# Mutations in a minibinder against a Bet v I/Major latex protein domain-containing protein

The target was a Bet v I/Major latex protein domain-containing protein.

Target sequence: MTVRTDAVNKEALTYDSTVIDGDILLGFIESIETHLVVVPTADGGSITKTTAILHTKGDAVVPEENIKFADEQNTALFKAIEAYLIAN

Starting binder sequence: PNLEKVFRFLSRIEFLFLLKNPKARLKELKMTFKADGNTLTFTIELTYDSPSVVDSALDIFDELEKL

Predicted complex (target, then binder):
């Protein structure tokens, strides 16, 4: 996998990168732009926000139901890891 | 084609914060997805009850540059 670091702003706590090559592109994705920001909240907490923008090749279209299934699996994985960390 | 590998990669970034901050309690998880022609936009937003996640950001950025 080839990832280009586009920008890092250590004062704003933003990290921007682009995946330009690799198996993660699945043969139909040209690039994946990744934008991460970390911000403090007024109540003493924190927010992490990651935005990924996938640019697909030509007329490639991914059915929305396959996308939602993968999203549901990823959410379940996040919740399982969170529960493990809290219990330990 | 299956987007599972893409979701796993994108979630790996957020997992670094979770693993680095085991005492921080996750308050909220929001995930959105939008498909518009040849552009797919995926957003993960995690809200924590601790400033430790902000304090760890630069260390995480250094780890991301090594990926």
């Amino acid at each position: 996998m080839t990832v280009r670091t586009d920008a890092v702003n250590k004062e704003a706590l933003t990290y921007d990168s682009t995946v330009i090559d690799g198996d993660i592109l699945l043969g139909f994705i040209e690039s994946i732009e990744t934008h991460l920001v970390v911000v403090p909240t007024a109540d003493g907490g924190s927010i992490t926000k990651t935005t990924a923008i996938l640019h697909t090749k030509g007329d490639a279209v991914v059915p929305e139901e396959n996308i939602k299934f993968a999203d549901e699996q990823n959410t379940a994985l996040f919740k399982a890891i969170e529960a493990y960390l809290i219990a330990n | 084609p299956n987007l599972e590998k893409v979701f796993r990669f994108l979630s790996r970034i957020e997992f670094l914060f979770l693993l680095k901050n085991p005492k921080a309690r996750l308050k909220e998880l929001k995930m959105t997805f939008k498909a518009d022609g040849n552009t797919l936009t995926f957003t993960i937003e995690l809200t924590y009850d601790s400033p430790s996640v902000v304090d760890s950001a630069l260390d995480i950025f250094d780890e991301l540059e090594k990926l």

All structures and effects on binding were computed, and none was tested experimentally.

## Leu3Phe, Ala35Gln and Phe42Ile

With Leu3Phe, Ala35Gln and Phe42Ile, the binder was predicted to hold the target more tightly than the starting design did. In the first helix, Phe3 exchanged contacts with target Phe28 and Ile67 for one with Leu54, which Ile42 also reached from the second strand. On the first strand, Gln35 engaged target Val61 and hydrogen-bonded to the Val62 backbone, where alanine had no lasting partner. Any of these could have helped. All three were kept in the baseline, the leading design against which each new variant was compared.

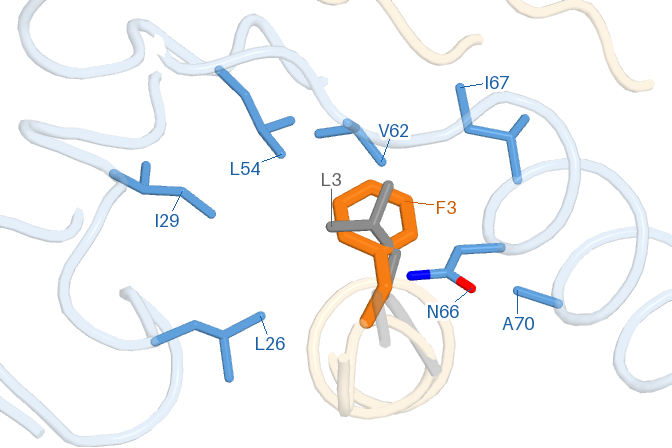
Leu3Phe near target Leu54, Val62 and Ile67, with the old side chain gray, the new one orange and target residues blue. The close-ups each come from a single predicted structure, whose polar contacts are dashed; the text counts only contacts that most of the models share.

## Phe7Met, Leu10Lys and Ala57Ile

The main effect of Phe7Met, Leu10Lys and Ala57Ile was a weaker predicted interaction, and they were discarded. Met7 added target Asn74, and Ile57 kept alanine's partners. Lys10, in the first helix, hydrogen-bonded to target Thr50, while binder Glu14 lost its bond to target Thr48. Placing a charge where leucine had rested against target Ala52 may have cost more than the new bond returned.

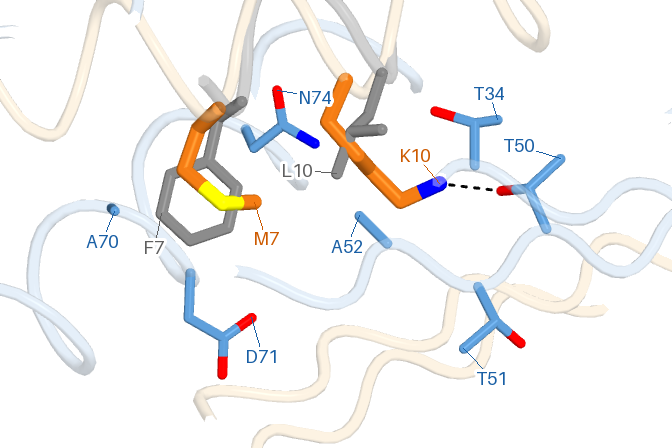
Leu10Lys and Phe7Met with target Thr50, Ala52, Ala70 and Asn74.

## Ser50Ala and Pro51Lys

According to the model, Ser50Ala and Pro51Lys probably did not alter affinity, so the baseline stood. Loop residue 50 bonded to target Ser46 through its backbone, which alanine could do equally well. Lys51 gained a backbone hydrogen bond with target Gly44, which proline had only grazed, without evident benefit.

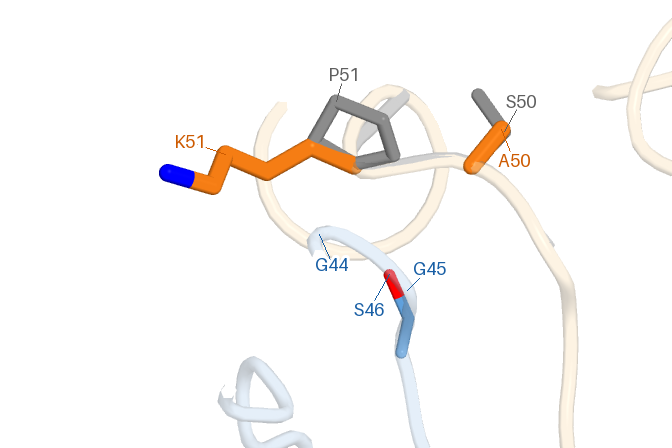
Ser50Ala and Pro51Lys beside target Gly44, Gly45 and Ser46.

## Arg12Ile, Phe15Trp and Ile42Val

Carrying Arg12Ile, Phe15Trp and Ile42Val, the binder roughly matched the baseline in predicted binding, and the mutations were not kept. Neither residue at position 12 engaged the target consistently. Trp15 covered the same hydrophobic helical patch as phenylalanine, target Leu77, Phe78 and Ile81, so the larger ring found no new partner. The shorter Val42 lost target Leu54 but retained its backbone pairing.

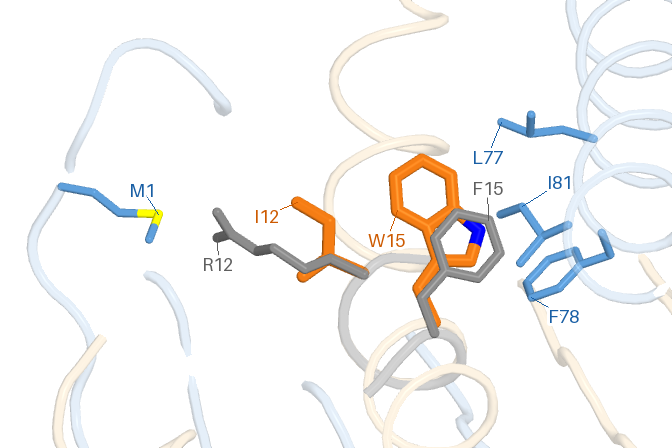
Phe15Trp and Arg12Ile with target Met1, Leu77, Phe78 and Ile81.

## Val6His and Phe17Tyr

Val6His and Phe17Tyr, both in the first helix, greatly weakened modelled binding and were rejected. His6 traded target Ile32 for Ile24, and Tyr17 lost target Val38 while keeping Leu36 and Thr48. Both brought polar groups against largely aliphatic surfaces without gaining a hydrogen bond. The cost of stripping water from those groups was a plausible cause, although their shares could not be separated.

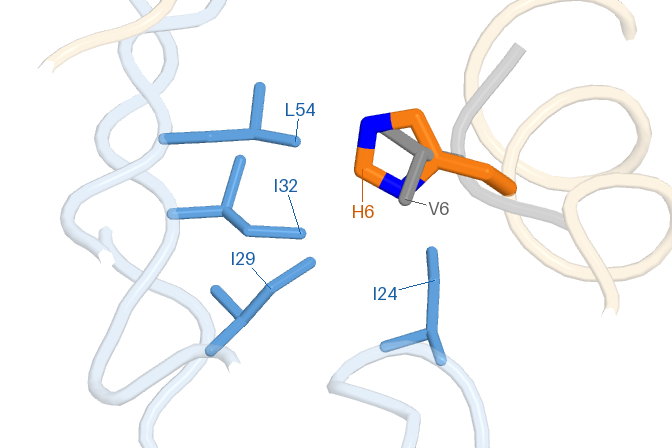
Val6His among target Ile24, Ile29, Ile32 and Leu54.

## Arg12Trp and Gly37Phe

With Arg12Trp and Gly37Phe in place, the target was expected to be held about as tightly as before, and the baseline was retained. Position 12 again found no stable partner. Loop residue Phe37, like glycine, only brushed the target around Ala60 and Val61, suggesting that aromatic bulk offered little at the margins of the interface.

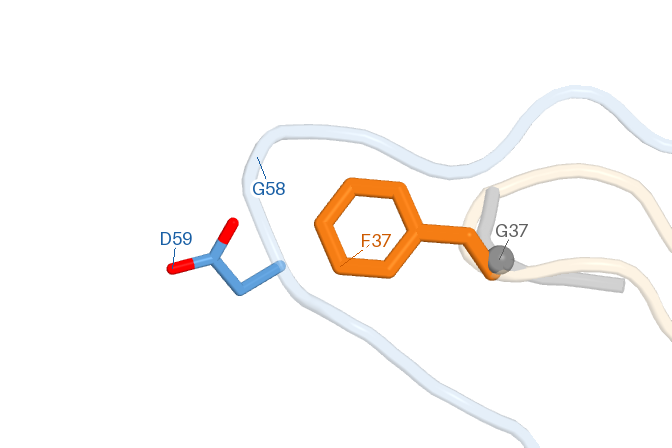
Gly37Phe near target Gly58 and Asp59.

## Phe7Met, Leu29Arg and Ile42Leu

The notable result of Phe7Met, Leu29Arg and Ile42Leu was a stronger predicted interaction, making this variant the baseline. On the first strand, Leu29 had lain against target Phe78; arginine instead formed a salt bridge with Asp71 and a hydrogen bond to Thr75 on the same target helix. Met7 added target Asp71 and a backbone bond to Asn74, whereas Leu42 lost target Leu54. Arginine's long, charged side chain offered the most apparent explanation, but it was not tested alone.

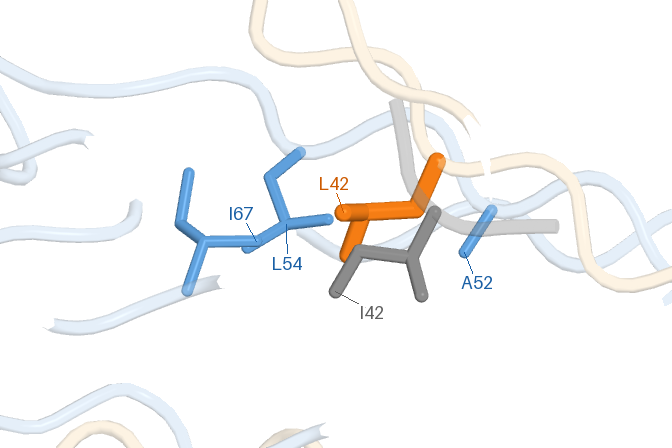
Ile42Leu with target Ala52, Leu54 and Ile67.

## Phe17Gly, Ile44Val and Phe61Asp

In the model, Phe17Gly, Ile44Val and Phe61Asp lowered affinity sharply, and they were dropped. Gly17 forfeited the contacts with target Leu36, Val38 and Thr48. In the second helix, Phe61 had spanned target Leu13, Thr14, Tyr15, Leu36 and Val38, whereas aspartate only hydrogen-bonded to Tyr15. Val44 preserved its backbone pairing, so removing the aromatic cover from the target's sheet seemed the likelier cause.

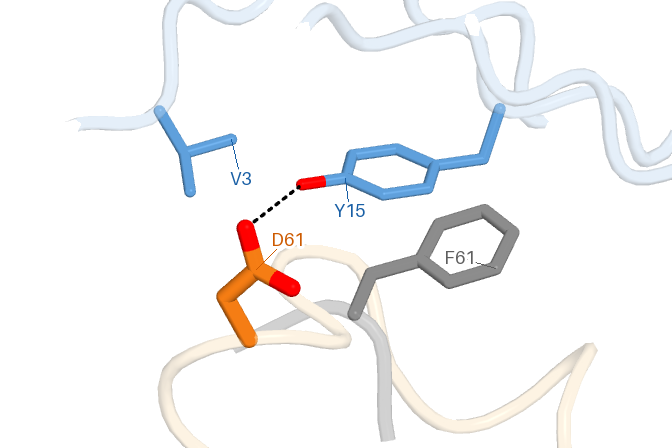
Phe61Asp near target Val3 and Tyr15, with the old binder superimposed on the new pose.

## Lys27Phe, Leu42Phe and Ala57Gly

Bearing Lys27Phe, Leu42Phe and Ala57Gly, the binder formed a far weaker predicted interaction than the baseline, which stayed in place. Position 27 lost its salt bridge to target Asp43. Gly57 scarcely reached target Leu13 and lost Val38, and glycine may also have loosened the second helix. Phe42 gained target Leu54 and Ile67, but these added contacts did not rescue the combination.

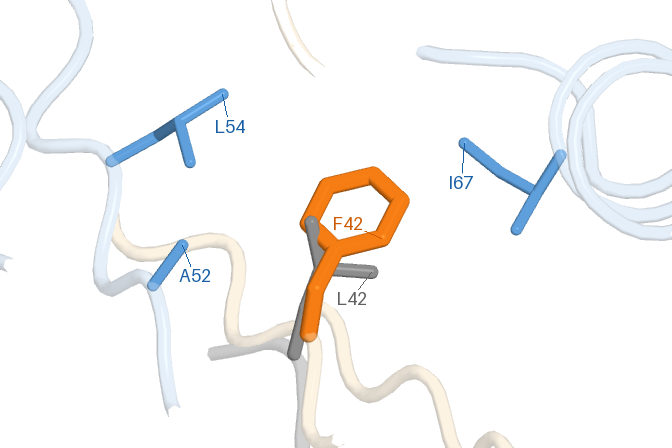
Leu42Phe beside target Ala52, Leu54 and Ile67.

## Phe3Leu, Arg29Met and Ile44Leu

Phe3Leu, Arg29Met and Ile44Leu in the binder weakened computed binding and were set aside. Leu3 kept target Val62 but lost Leu54 and Ile67. Met29 rested on target Thr75 and Phe78, unable to reproduce arginine's salt bridge or hydrogen bond. Leu44 still paired with target Thr50, so the lost contacts pointed toward positions 3 and 29.

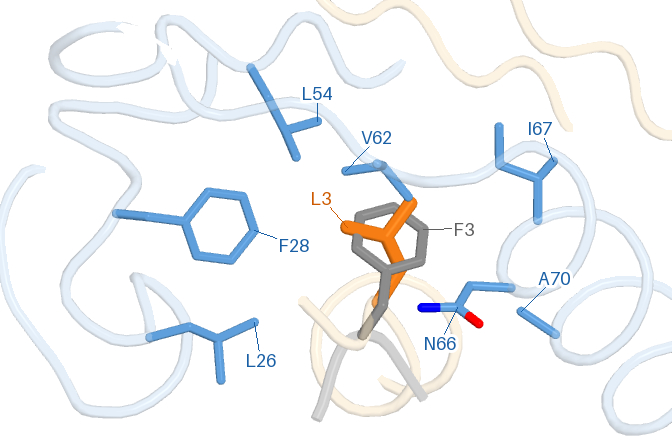
Phe3Leu with target Phe28, Leu54, Val62 and Ile67.

## Arg8Ala and Arg29Ala

Once Arg8Ala and Arg29Ala were introduced, the target was predicted to be held more weakly, and neither was retained. Arg8 had made only glancing contact with target Asn74. Ala29 touched target Phe78 but gave up the polar bonds to Asp71 and Thr75, which further supported a role for Arg29.

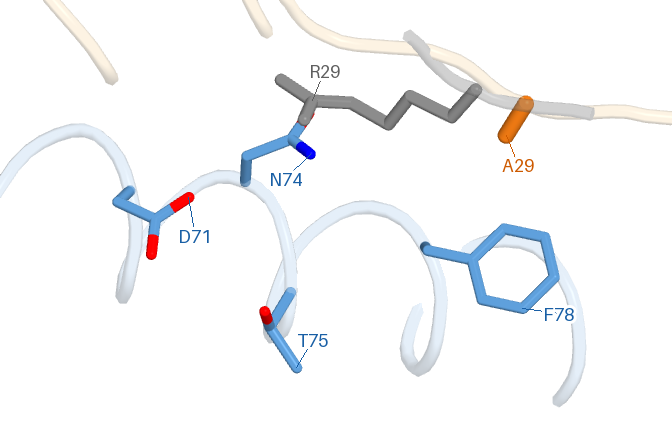
Arg29Ala facing target Asp71, Asn74, Thr75 and Phe78.

## Met7Ile, Glu14Phe and Leu46Gln

The net effect of Met7Ile, Glu14Phe and Leu46Gln was to weaken the modelled interaction, leaving the baseline unchanged. Ile7 lost target Asp71 and the backbone bond to Asn74, while Phe14 touched target Phe78 as glutamate had. Gln46 maintained its strand pairing but no longer met target Phe78, whose ring probably suited leucine better than a polar amide.

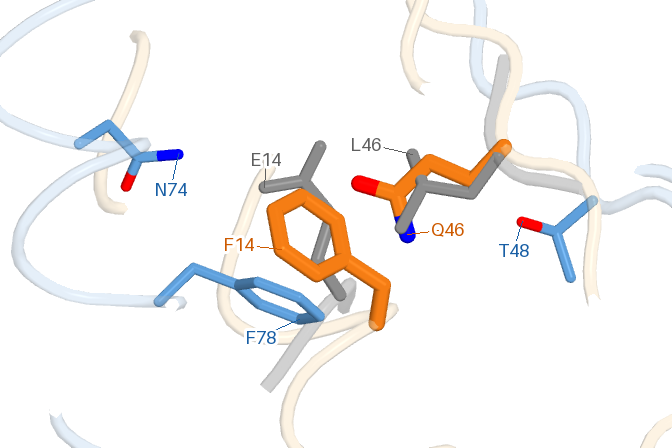
Leu46Gln and Glu14Phe with target Thr48, Asn74 and Phe78.

## Phe9Tyr, Gln35Trp and Ser50Leu

By the model's estimate, Phe9Tyr, Gln35Trp and Ser50Leu probably left affinity unchanged, and they were not adopted. Tyr9 kept target Met1, Val19 and Ile24, and Leu50 kept the backbone bond to target Ser46. Trp35 replaced the hydrogen bond to target Val62 with broader packing over Thr56, Val61 and Val62, possibly an even exchange.

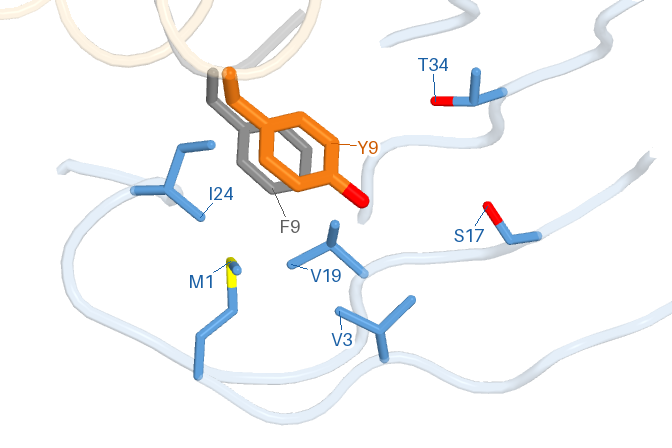
Phe9Tyr among target Met1, Val3, Val19 and Ile24.

## Val6Leu and Met7Phe

Carrying Val6Leu and Met7Phe, the binder formed a stronger predicted interaction than the baseline and replaced it. Val6 had contacted target Ile32, whereas the longer leucine reached Leu26, Ile29 and Leu54. The restored Phe7 lay against target Val62, Ile67 and Ala70, giving up Asp71 and Asn74, and binder Phe3 shifted toward target Phe28, Pro63 and Asn66. Together, the larger nonpolar side chains appeared to fill this hydrophobic region more completely.

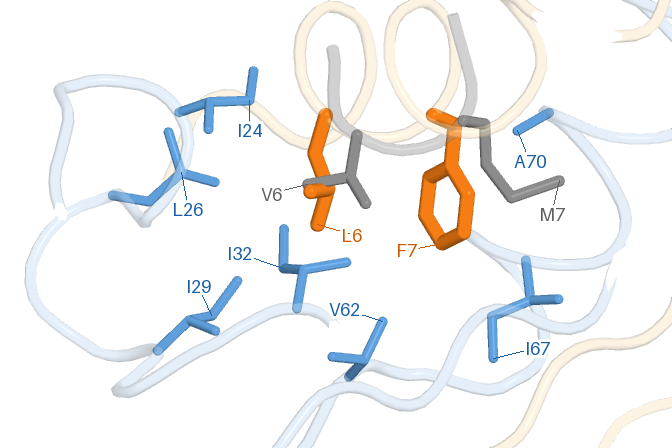
Val6Leu and Met7Phe with target Leu26, Ile29, Ile32, Val62, Ile67 and Ala70.

## Phe17Trp, Lys23Arg and Leu46Val

Phe17Trp, Lys23Arg and Leu46Val greatly reduced predicted binding and were rejected. Their own contacts did not explain this: Trp17 and Val46 kept their partners, and loop residue 23 lost only marginal contacts with target Leu85 and Ile86. Elsewhere, binder Leu6 lost target Leu26 and Ile29, and binder Phe7 lost target Val62. The bulky indole may have displaced the first helix.

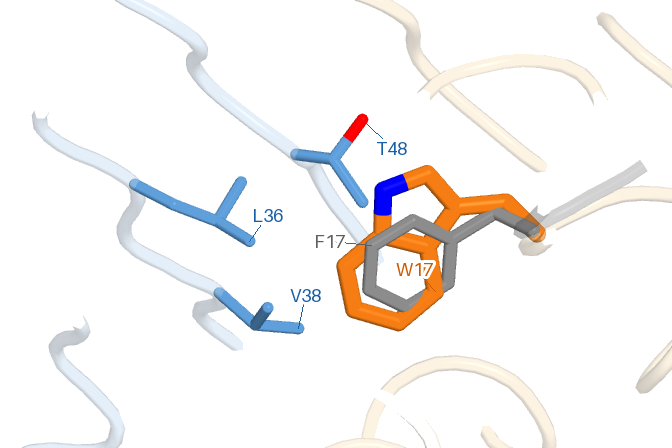
Phe17Trp against target Leu36, Val38 and Thr48.

## Phe9Tyr, Met31Val and Leu40Ile

With Phe9Tyr, Met31Val and Leu40Ile, the binder was expected to hold the target more weakly, so the baseline remained. Tyr9, tolerated earlier, kept its partners, and Val31 still touched target Asp71. On the second strand, Ile40 retained its backbone pairing, but its side chain left target Leu54 and Ile67 for Thr56. Branching closer to the backbone may have fitted this site less well.

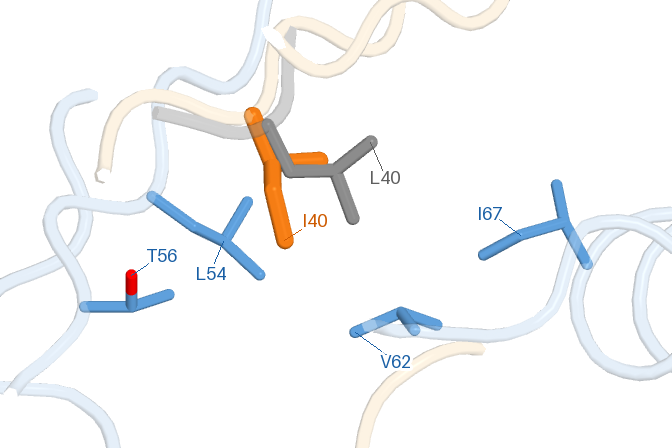
Leu40Ile with target Leu54, Thr56, Val62 and Ile67.

## Phe15Arg, Phe33Tyr and Leu64Lys

The chief consequence of Phe15Arg, Phe33Tyr and Leu64Lys was a weaker computed interaction, and none was carried forward. Arg15 lost target Phe78 and set a charge beside Leu77 and Ile81, probably a poor match for that nonpolar patch. Tyr33 gained a hydrogen bond to target Glu64 but lost Lys68, while Lys64 still met target Tyr15.

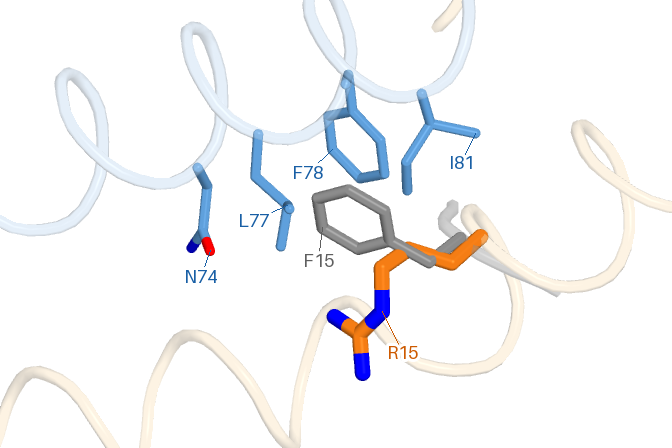
Phe15Arg near target Asn74, Leu77, Phe78 and Ile81.

## Phe3Leu, Arg29Met and Leu42Ile

According to the model, Phe3Leu, Arg29Met and Leu42Ile lowered affinity, and they were discarded. Leu3 lost target Phe28 and Pro63, Met29 again lacked the polar bonds to target Asp71 and Thr75, and Ile42 preserved its pairing with target Ala52. The recurrence implicated Phe3Leu and Arg29Met as a pair, without distinguishing between them.

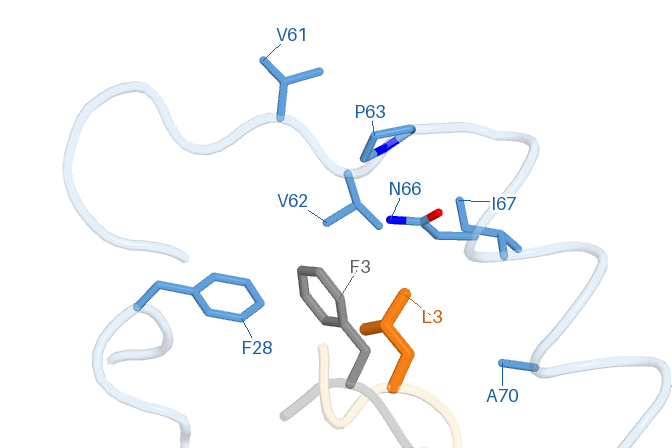
Phe3Leu among target Phe28, Val62, Pro63 and Asn66.

## The design with Leu3Phe, Val6Leu, Leu29Arg, Ala35Gln and Phe42Leu

The best design overall was the baseline established by Val6Leu and Met7Phe, which ranked far above the start in predicted binding and had a confidently modelled interface. It carried five net mutations, position 7 having returned to phenylalanine.

Final binder sequence: PNFEKLFRFLSRIEFLFLLKNPKARLKERKMTFKQDGNTLTLTIELTYDSPSVVDSALDIFDELEKL

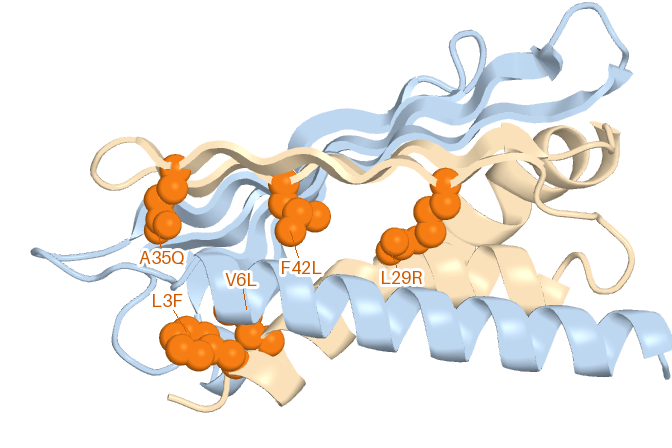
The final complex, with the target pale blue, the binder pale orange and side chains differing from the start as orange spheres.

The predictions favored a binder whose second strand paired, backbone to backbone, with the target strand from Ser46 to Thr56, flanked by well-fitted hydrophobic side chains. In the first helix, these were aromatic rings at positions 3, 7, 9 and 15, leucine at 6 and 10, and phenylalanine at 17, where every replacement belonged to a much poorer variant. Binder Leu40, Leu46, Ala57 and Phe61 extended this nonpolar surface. Favored polar residues had specific partners: Arg29 with target Asp71 and Thr75, Lys27 with target Asp43, and Gln35 with the target Val62 backbone. Binder positions 12, 37, 50 and 51 appeared tolerant.

Because mutations were made in groups, these individual preferences remained inferences. Within that limit, the predictions argued against polar or charged side chains at binder positions 6, 10, 15, 46 and 61, glycine at helical contact sites, added bulk at 17, and loss of either salt bridge.